Editing an Antibody Fv against a Streptomyces Lectin-Domain Protein

The target is a bulb-type lectin domain-containing protein from an unclassified Streptomyces.

Target sequence: MLGVGEYLTSPSGRNTLIMQTDGNLVAYVPGRPVWASGTNIAGTVLWMQNDGNLVLVAPGNRPIWATGTSGSGAYLQMQNDANVVVYRNGVPRWASNTAGR

Starting binder, an antibody Fv with heavy chain (H:) and light chain (L:), each numbered sequentially: VH: DVQLQESGPSLVKPSQTLSLTCSVTGDPSKVPNLSWIRKFPGNRLEYMGYVDLAGKASYNPSLKSRISITRDTSKNQYYLDLNSVTTEDTATYYCANLALKYWGQGTLVTVSA VL: DIVLTQSPATLSVTPGNSVSLSCRASQSISSYLHWYQQKSHESPRLLIKYASTLVSGIPSRFSGSGSGTDFTLSINSVETEDFGMYFCQQPYTSVFTFGGGTKLEIK

The predicted pose of the binder on its target:
């Protein structure tokens, strides 16, 4: 779970995926956003669920956004190339499509 | 490892602007967004607001007309300006990351004639 | 704004005994409550996040419980290093708020 104000960094430390207080999940390169979930309910947190779905959950256990991915063992990565990717068995299952930004 | 350190004047006169700097050293990637918090005499804590990686700020509505939070990404420095201070703004001021896990040591600012 | 009310204001304890600190929210905040310790002349230290999750590096004698409006921080077998102020904080709304604190002092 990525809680309010918590974040992932890319391995180099360059890029950041952060769960903001306004309920938006945002990927940044230095100085600018490159992707956002567009969600806006305060208290929203991010779950990489055991079923392989990546879900933003508002207070009251209310899903408000999801990748729709499936399969156990899925994981989320914030990448050095600025792409945000859900992988399963090394295969991308969802991406923000922000590579190279 | 990350270190946050507040700096600025310890004494400000009423009606002036209180200006503080937060310097982030070590691993600045641990502080993607920076918050300001203050602790009044009597141990009441107040969240003041934050600035994001793009320089966009969000403020506690109670301070909205008086507060500015900005950043200089080239220096890993963050700034708090609080306008038109009164003795009620006397507090210890902290910077912290948005999740409020990494905190500076705090700096006491006294507002007095 | 969500008001967090901490009780008692001061709690005196002999080292080795256990204590519980209370935080009550003015409305349901689910499990959206954090606990901090602040010793004299130090910055706040995050102990517990989301009511019951112990932060890495915090001693296991600290634990948290509760949901909705009533939350408890428990310290099993208080050590001399545990004396100081304890604050609760909610990340439920976009404007964070804090409780008024509980002072834990030596009896």
């Amino acid at each position: 779970m990525l809680g309010v104000g918590e974040y992932l960094t890319s391995p180099s430390g360059r890029n950041t995926l952060i769960m903001q207080t306004d309920g938006n999940l945002v990927a940044y390169v230095p100085g600018r956003p490159v992707w956002a979930s567009g969600t806006n309910i305060a208290g929203t947190v991010l779950w990489m669920q055991n079923d392989g779905n990546l879900v933003l959950v508002a207070p009251g256990n209310r899903p408000i956004w999801a990748t729709g991915t499936s399969g156990s063992g899925a994981y989320l990565q914030m990448q050095n190339d600025a792409n945000v990717v859900v992988y399963r068995n090394g295969v991308p299952r969802w991406a923000s499509n922000t590579a190279g930004r | 490892d990350v270190q946050l350190q507040e700096s600025g004047p310890s004494l400000v006169k009423p009606s002036q602007t209180l200006s503080l700097t937060c310097s982030v050293t070590g691993d600045p990637s641990k502080v993607p967004n920076l918050s300001w918090i203050r602790k009044f005499p009597g141990n009441r804590l107040e969240y003041m607001g934050y600035v994001d990686l793009a320089g966009k700020a969000s403020y506690n509505p109670s301070l909205k007309s008086r507060i500015s939070i900005t950043r200089d990404t080239s220096k890993n420095q963050y700034y708090l300006d609080l306008n038109s201070v009164t003795t009620e703004d006397t507090a210890t001021y902290y910077c912290a990351n948005l999740a409020l896990k990494y905190w500076g040591q705090g700096t006491l600012v006294t507002v007095s004639a | 704004d969500i008001v967090l009310t901490q009780s008692p204001a001061t709690l005196s304890v002999t080292p080795g005994n256990s204590v519980s600190l209370s935080c009550r929210a003015s409305q349901s905040i689910s499990s959206y409550l954090h606990w901090y310790q602040q010793k004299s002349h130090e910055s706040p230290r995050l102990l517990i996040k989301y009511a019951s999750t112990l932060v890495s590096g915090i001693p296991s004698r600290f634990s948290g419980s509760g949901s909705g409006t009533d939350f408890t921080l428990s310290i099993n077998s208080v050590e001399t290093e545990d004396f100081g102020m304890y604050f609760c904080q909610q990340p439920y709304t976009s404007v964070f708020t804090f409780g008024g604190g509980t002072k834990l002092e030596i009896k």

Every structure and every binding outcome below is computed by a structure prediction model; none has been measured in an assay.

1. The variant H:P32S + H:N97D is predicted to be neutral for binding, so the starting design remains the baseline. H:Pro32, in CDR-H1, rests against target Tyr7, Thr16 and Ile18; H:Ser32 keeps only Thr16. H:Asn97, in CDR-H3, has no steady contact with the target, and neither does H:Asp97. Serine is smaller and more polar than proline, which may explain the lost contacts, yet the pair shows no net predicted cost.

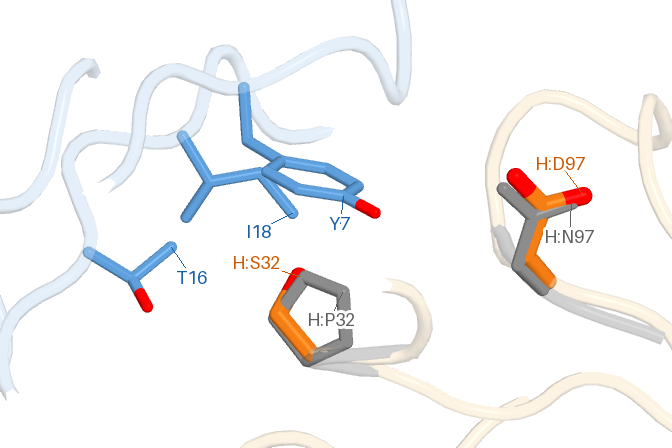
Close-up of H:P32S + H:N97D with target Tyr7, Thr16 and Ile18; the old side chains are gray, the new ones orange and the target's residues blue. In every panel, a dashed line is a polar contact in that particular model; some don't hold up in repeat predictions, and the text doesn't count them.

2. With H:D52N + L:Y92L, binding is predicted to improve, and this variant becomes the baseline. In CDR-H2, H:Asp52 hydrogen-bonds to target Tyr28, and H:Asn52 keeps that bond without a formal charge. In CDR-L3, L:Tyr92 lies against target Pro59; L:Leu92 still does, and its backbone also pairs with the backbone of target Gly43. An apolar leucine plausibly suits the proline surface, but the two edits came together and their shares cannot be separated.

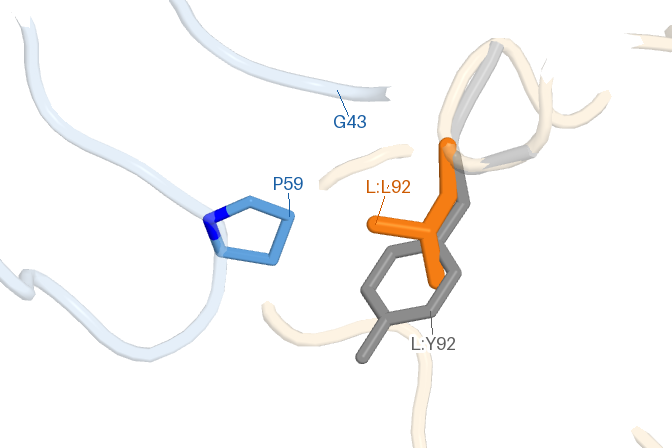
Close-up of L:Y92L with target Gly43 and Pro59.

3. The variant H:L53Y + L:L92Q is predicted to associate with the target less readily than the baseline, which is kept. H:Leu53, in CDR-H2, covers target Thr16 and Tyr28; H:Tyr53 holds Tyr28 but exchanges Thr16 for Pro30. L:Gln92 retains both the backbone pairing with target Gly43 and the contact with Pro59, while H:Lys30 gains a contact with Tyr7. Glutamine's polar side chain may suit Pro59 less well than leucine's, though the tyrosine could equally be responsible.

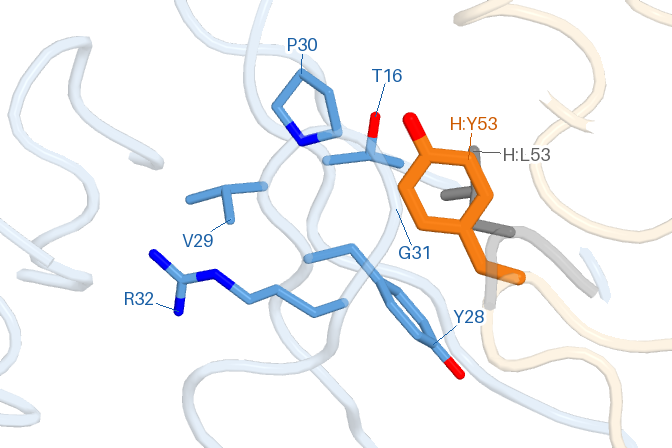
Close-up of H:L53Y with target Thr16, Tyr28, Val29, Pro30, Gly31 and Arg32.

4. The variant L:S30E is predicted to be stabilizing for binding, and it becomes the baseline. L:Ser30, in CDR-L1, only grazes target Gly60. L:Glu30 lies against target Pro59, and its side chain hydrogen-bonds to the backbone of Gly60. In exchange, L:Tyr32 gives up its contact with Pro59. This edit stands alone, so the gain belongs to it; the longer, polar glutamate probably reaches a backbone partner that serine does not.

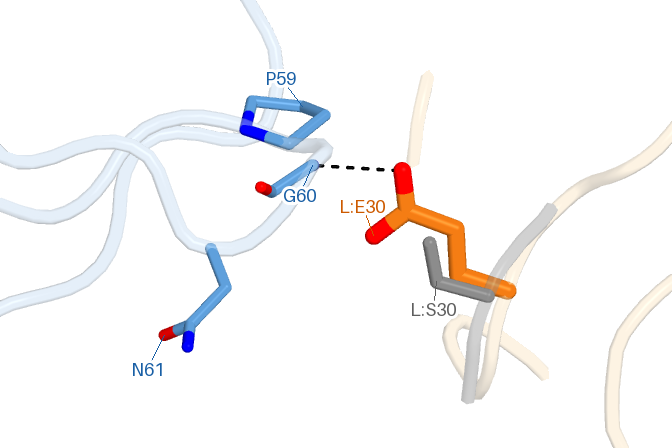
Close-up of L:S30E with target Pro59, Gly60 and Asn61.

5. With H:A54I + L:Y32M, binding is predicted to weaken greatly, and the baseline stands. H:Ala54, in CDR-H2, sits lightly beside target Tyr28, Gly31, Arg32 and Pro33; H:Ile54 presses on all four. Nearby, H:Asn52 loses its hydrogen bond to Tyr28. In CDR-L1, L:Met32 still touches target Gly43 but lacks the side-chain hydrogen bond that L:Tyr32 makes to its backbone. L:Tyr50 gains a contact with Val45. The bulkier isoleucine may disturb its surroundings, but the lost tyrosine is an equally fair suspect.

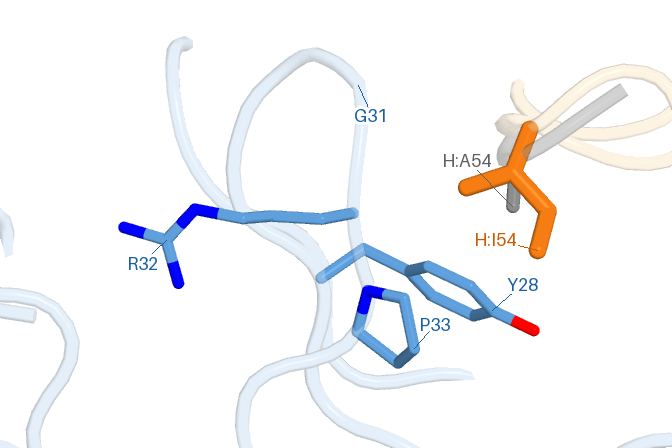
Close-up of H:A54I with target Tyr28, Gly31, Arg32 and Pro33.

6. The variant L:E30P + L:S94Q is predicted to associate with the target as readily as the baseline, which is unchanged. L:Pro30 cannot replace the side-chain hydrogen bond of L:Glu30 to target Gly60, and the contact with Pro59 goes too. In CDR-L3, L:Ser94 only brushes target Thr21 and Ala42, whereas L:Gln94 lies against Thr21 and Asp22. L:Tyr32 also regains Pro59. The new contacts may offset the lost ones, but the pair cannot prove it.

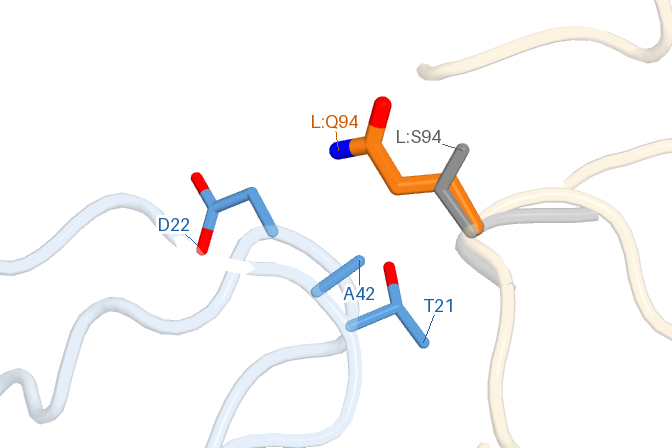
Close-up of L:S94Q with target Thr21, Asp22 and Ala42.

7. The variant L:F96L is predicted to be destabilizing for binding, and the baseline is retained. L:Phe96, in CDR-L3, nestles against target Val4 and Thr21. L:Leu96 has no steady contact with the target, and a new contact between H:Asn52 and Tyr28 does not make up for it. With only one edit, the loss can be assigned to this position: leucine, smaller and without an aromatic ring, probably fills the space less well.

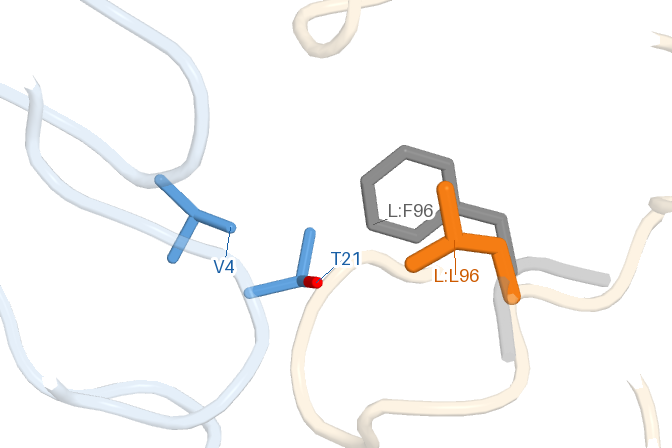
Close-up of L:F96L with target Val4 and Thr21.

8. With L:L92A + L:S94T, binding is predicted to weaken greatly, and the baseline carries on. L:Leu92 leans on target Pro59 and pairs backbone to backbone with Gly43. L:Ala92 loses both interactions and merely grazes Ala42 and Gly43. L:Thr94 has the same slight contacts with Thr21 and Ala42 as L:Ser94. Alanine's short side chain probably cannot cover Pro59, making it the likelier source of the loss, though threonine is not cleared.

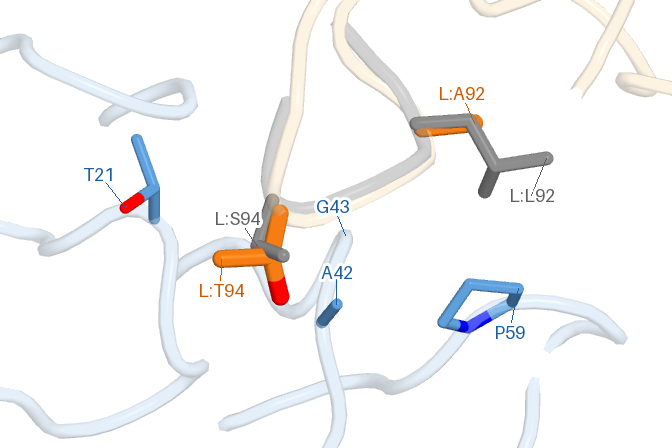
Close-up of L:L92A + L:S94T with target Thr21, Ala42, Gly43 and Pro59.

9. The variant H:K30L + H:N97W is predicted to associate with the target less readily than the baseline, which is not replaced. In CDR-H1, the backbone of H:Lys30 hydrogen-bonds to target Tyr7; H:Leu30 loses that bond and only skims Gly31. In CDR-H3, H:Trp97 reaches Tyr7, where H:Asn97 had no steady contact. Next to it, H:Leu98 leaves Gly5 and Thr21 for Tyr7, and H:Ala54 gains Pro33. The large tryptophan may have displaced its neighbor, but the pair leaves this open.

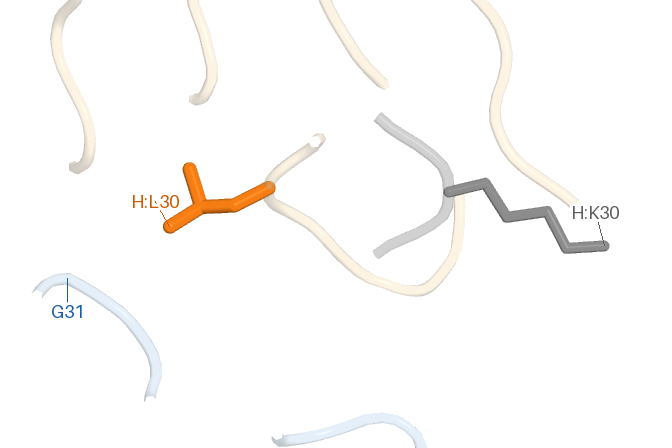
Close-up of H:K30L with target Gly31, the old binder laid onto the new pose.

10. The variant H:K30M + L:Y32M is predicted to be destabilizing for binding, so the baseline holds. H:Met30 keeps the hydrogen bond to target Tyr7, which is made by its backbone. L:Met32 still touches target Gly43 but loses the side-chain hydrogen bond to that residue's backbone. Methionine has no hydroxyl group, so this loss is the clearer explanation, although removing lysine's charge at H:30 may also matter.

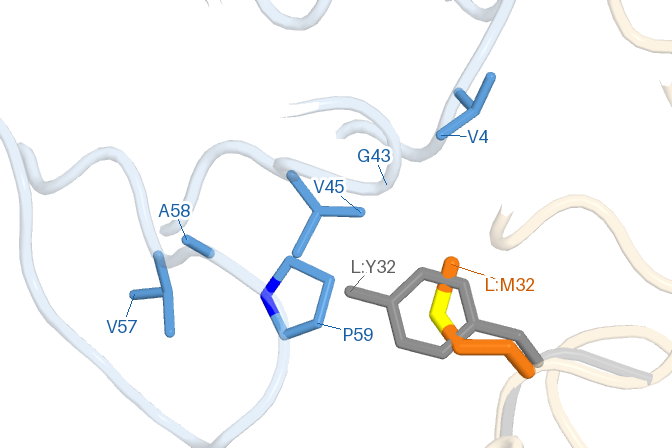
Close-up of L:Y32M with target Val4, Gly43, Val45, Val57, Ala58 and Pro59.

11. With H:Y102F + L:Y50D, binding is predicted to weaken greatly, and the baseline remains in place. L:Tyr50, in CDR-L2, covers target Met1 and Gly3, and its side chain hydrogen-bonds to the backbone of Val4. L:Asp50 retains only a faint contact with Met1. In CDR-H3, H:Phe102 stays as marginal to Tyr7 as H:Tyr102 was. H:Ala99 gains Glu6, while H:Leu53 loses Thr16. The small, charged aspartate is probably a poor stand-in for the broad tyrosine ring, though the edits were not tested apart.

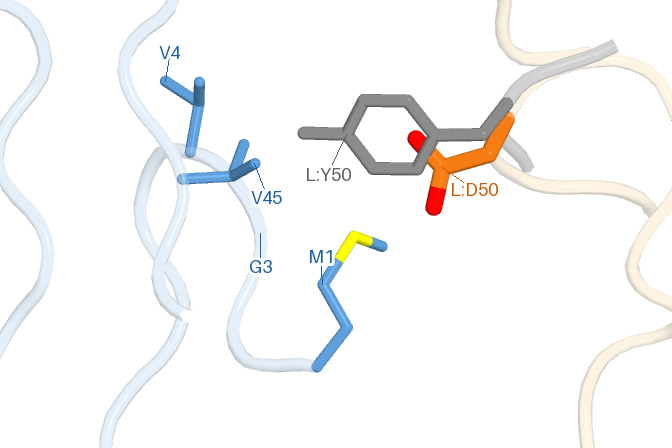
Close-up of L:Y50D with target Met1, Gly3, Val4 and Val45.

12. The variant L:Y32V + L:S94Y is predicted to associate with the target far less readily than the baseline, which is kept. In the baseline, L:Tyr32 touches target Gly43 and hydrogen-bonds to its backbone, while L:Ser94 lies only lightly near Thr21 and Ala42. The model finds no placement of the variant reliable enough to read contacts from. Valine cannot supply tyrosine's hydroxyl, which may contribute, but the effect of L:Tyr94 is unresolved.

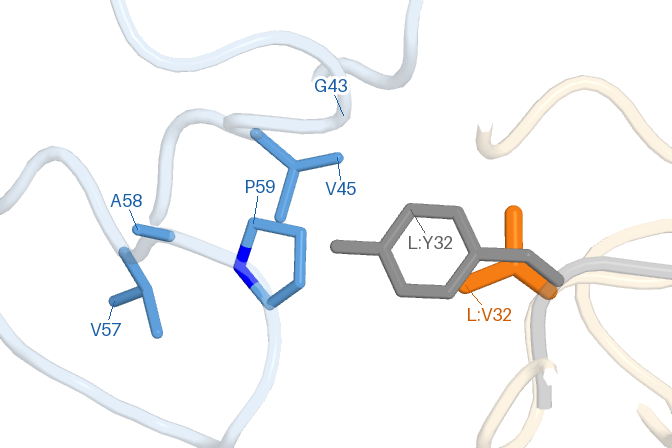
Close-up of L:Y32V with target Gly43, Val45, Val57, Ala58 and Pro59.

13. The variant H:N52Q + H:A99H is predicted to be destabilizing for binding, and the baseline persists. H:Gln52 preserves the hydrogen bond to target Tyr28. In CDR-H3, H:Ala99 touches only Gly5; H:His99 adds Glu6 and Tyr7, plus a side-chain hydrogen bond to the backbone of Gly5. Elsewhere, H:Leu53 loses Thr16. The contacts, richer on balance, do not explain the decline.

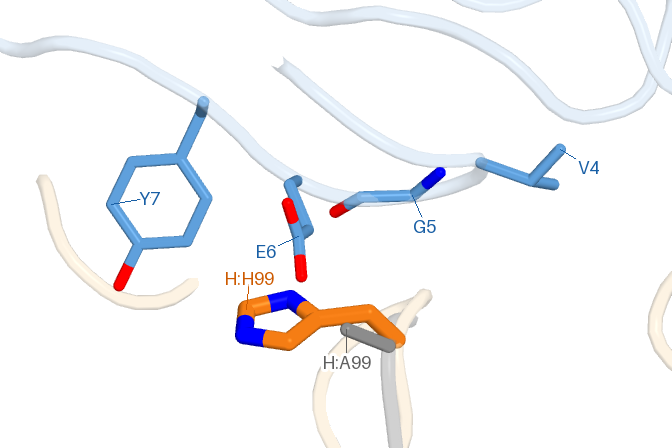
Close-up of H:A99H with target Val4, Gly5, Glu6 and Tyr7.

14. With H:A54N + L:S94M, binding is predicted to weaken greatly, and the baseline is unaltered. H:Ala54 sits lightly near target Tyr28, Gly31, Arg32 and Pro33, and L:Ser94 near Thr21 and Ala42. The variant's position on the target is too uncertain to say what either new side chain does. Both are larger than those they replace, so crowding is possible but cannot be seen.

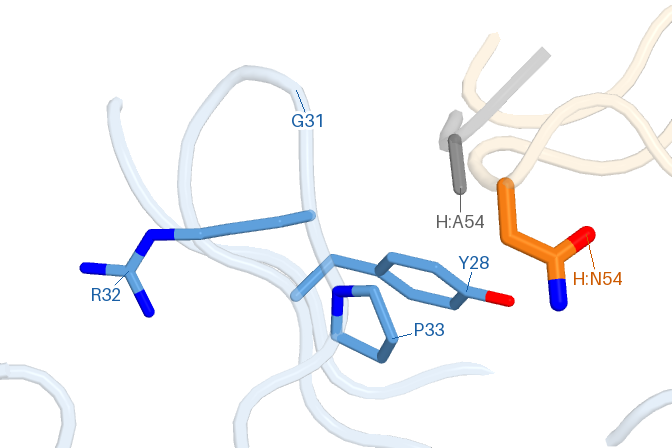
Close-up of H:A54N with target Tyr28, Gly31, Arg32 and Pro33.

15. The variant H:A54N + L:K49Y is predicted to associate with the target far less readily than the baseline, which continues. L:Lys49, a framework residue, forms a salt bridge with target Glu6. L:Tyr49 has no positive charge with which to do so, a likely handicap. Again no dependable placement emerges, and H:Asn54 is present too, so the blame cannot be divided.

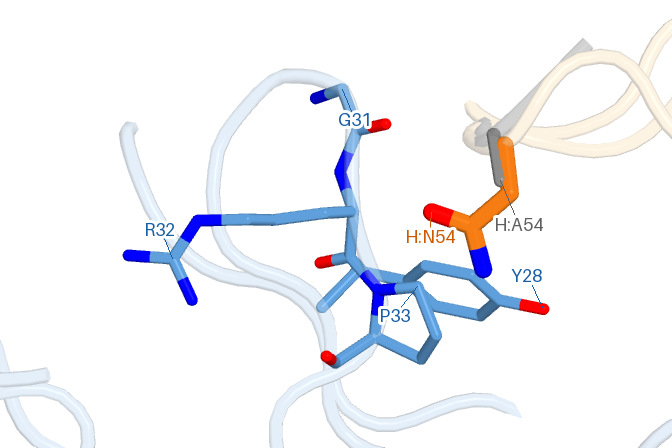
Close-up of H:A54N with target Tyr28, Gly31, Arg32 and Pro33, the variant laid onto the earlier design's pose.

16. The variant H:N33H + L:P91L is predicted to be strongly stabilizing for binding, and it becomes the baseline. In CDR-H1, H:Asn33 touches only target Ile18. H:His33 touches Ile18, Gln20 and Tyr28 and hydrogen-bonds to Gln20. In CDR-L3, L:Leu91 stays as peripheral to Val4 and Gly43 as L:Pro91 was, while L:Leu92 loses its backbone pairing with Gly43. Histidine's larger, polar aromatic ring probably accounts for the new contacts, but L:P91L may share in the gain.

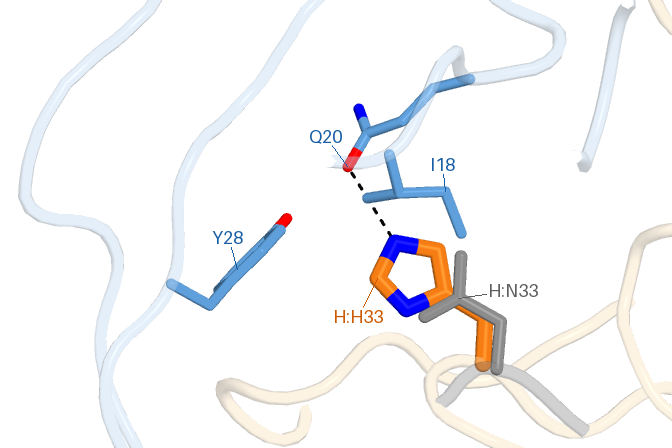
Close-up of H:N33H with target Ile18, Gln20 and Tyr28.

17. With H:P32L + H:L98N, binding is predicted to weaken greatly, and the baseline survives. H:Leu32 keeps target Thr16 and Ile18 but loses Tyr7. In CDR-H3, H:Asn98 keeps Gly5 and exchanges Thr21 for Ile18. H:His33 loses its hydrogen bond to Gln20 and its contact with Tyr28, and H:Leu53 loses Thr16; H:Lys30 gains Tyr7. Replacing apolar leucine with polar asparagine may be unfavorable here, but either edit could have disturbed the histidine.

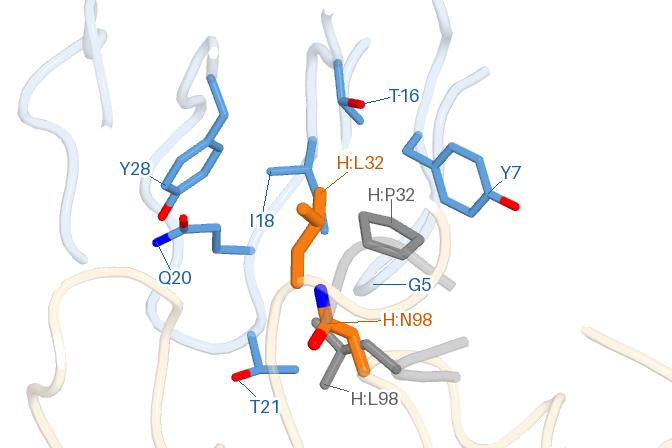
Close-up of H:P32L + H:L98N with target Gly5, Tyr7, Thr16, Ile18, Gln20, Thr21 and Tyr28.

18. The variant L:L92D is predicted to associate with the target less readily than the baseline, which is not displaced. L:Leu92 rests on target Pro59; L:Asp92 only grazes Ala42, Gly43 and Pro59. As the sole edit, it carries the loss itself: a charged aspartate is probably a poor match for an apolar proline.

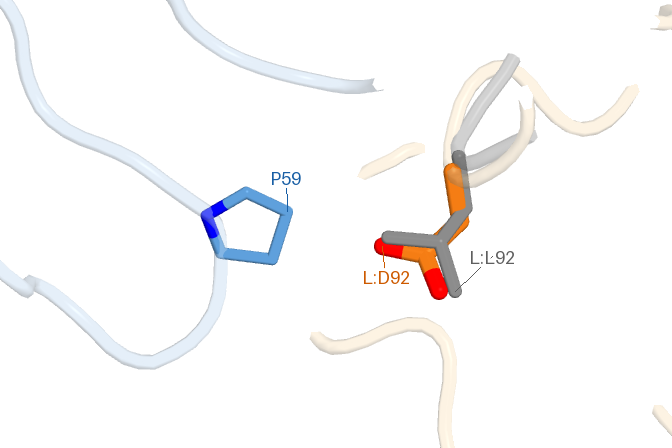
Close-up of L:L92D with target Pro59.

The overall best is the variant from paragraph 16, which carries H:N33H, H:D52N, L:S30E, L:P91L and L:Y92L. Its binding is predicted to be far stronger than the starting design's, and its modelled interface is confident.

Final binder sequence: VH: DVQLQESGPSLVKPSQTLSLTCSVTGDPSKVPHLSWIRKFPGNRLEYMGYVNLAGKASYNPSLKSRISITRDTSKNQYYLDLNSVTTEDTATYYCANLALKYWGQGTLVTVSA VL: DIVLTQSPATLSVTPGNSVSLSCRASQSIESYLHWYQQKSHESPRLLIKYASTLVSGIPSRFSGSGSGTDFTLSINSVETEDFGMYFCQQLLTSVFTFGGGTKLEIK

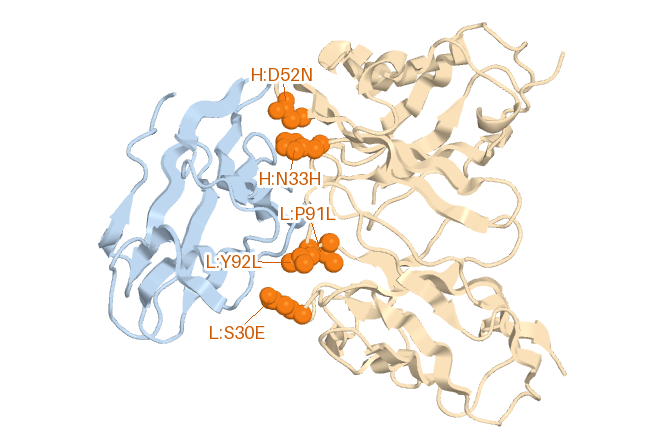
The whole final complex, with the target pale blue, the binder pale orange and the side chains that differ from the start shown as orange spheres.

What this target wants from a binder, as far as the predictions favor anything, begins with the light chain. The firmest lessons come from single edits: an aromatic phenylalanine at L:96 against Val4 and Thr21, an apolar leucine rather than aspartate at L:92 against Pro59, and glutamate rather than serine at L:30, where it can reach the backbone of Gly60. Glutamate is not strictly required, since proline there held level when paired with L:S94Q.

Other lessons rest on paired edits and are less certain. Histidine at H:33 is favored for reaching Gln20 and Tyr28. Tyrosines at L:32 and L:50 look worth keeping for their side-chain hydrogen bonds to the target's backbone, as does lysine at L:49 for its salt bridge with Glu6. At H:52, asparagine is the favored partner for Tyr28, and leucines look suitable at H:53 and H:98.

The predictions advise against enlarging H:Ala54, since isoleucine and asparagine appeared only in much weaker variants. They also counsel caution at L:94, where glutamine was tolerated but threonine, tyrosine and methionine each appeared in a failing pair. Finally, more contacts do not guarantee better predicted binding, as H:N52Q + H:A99H shows.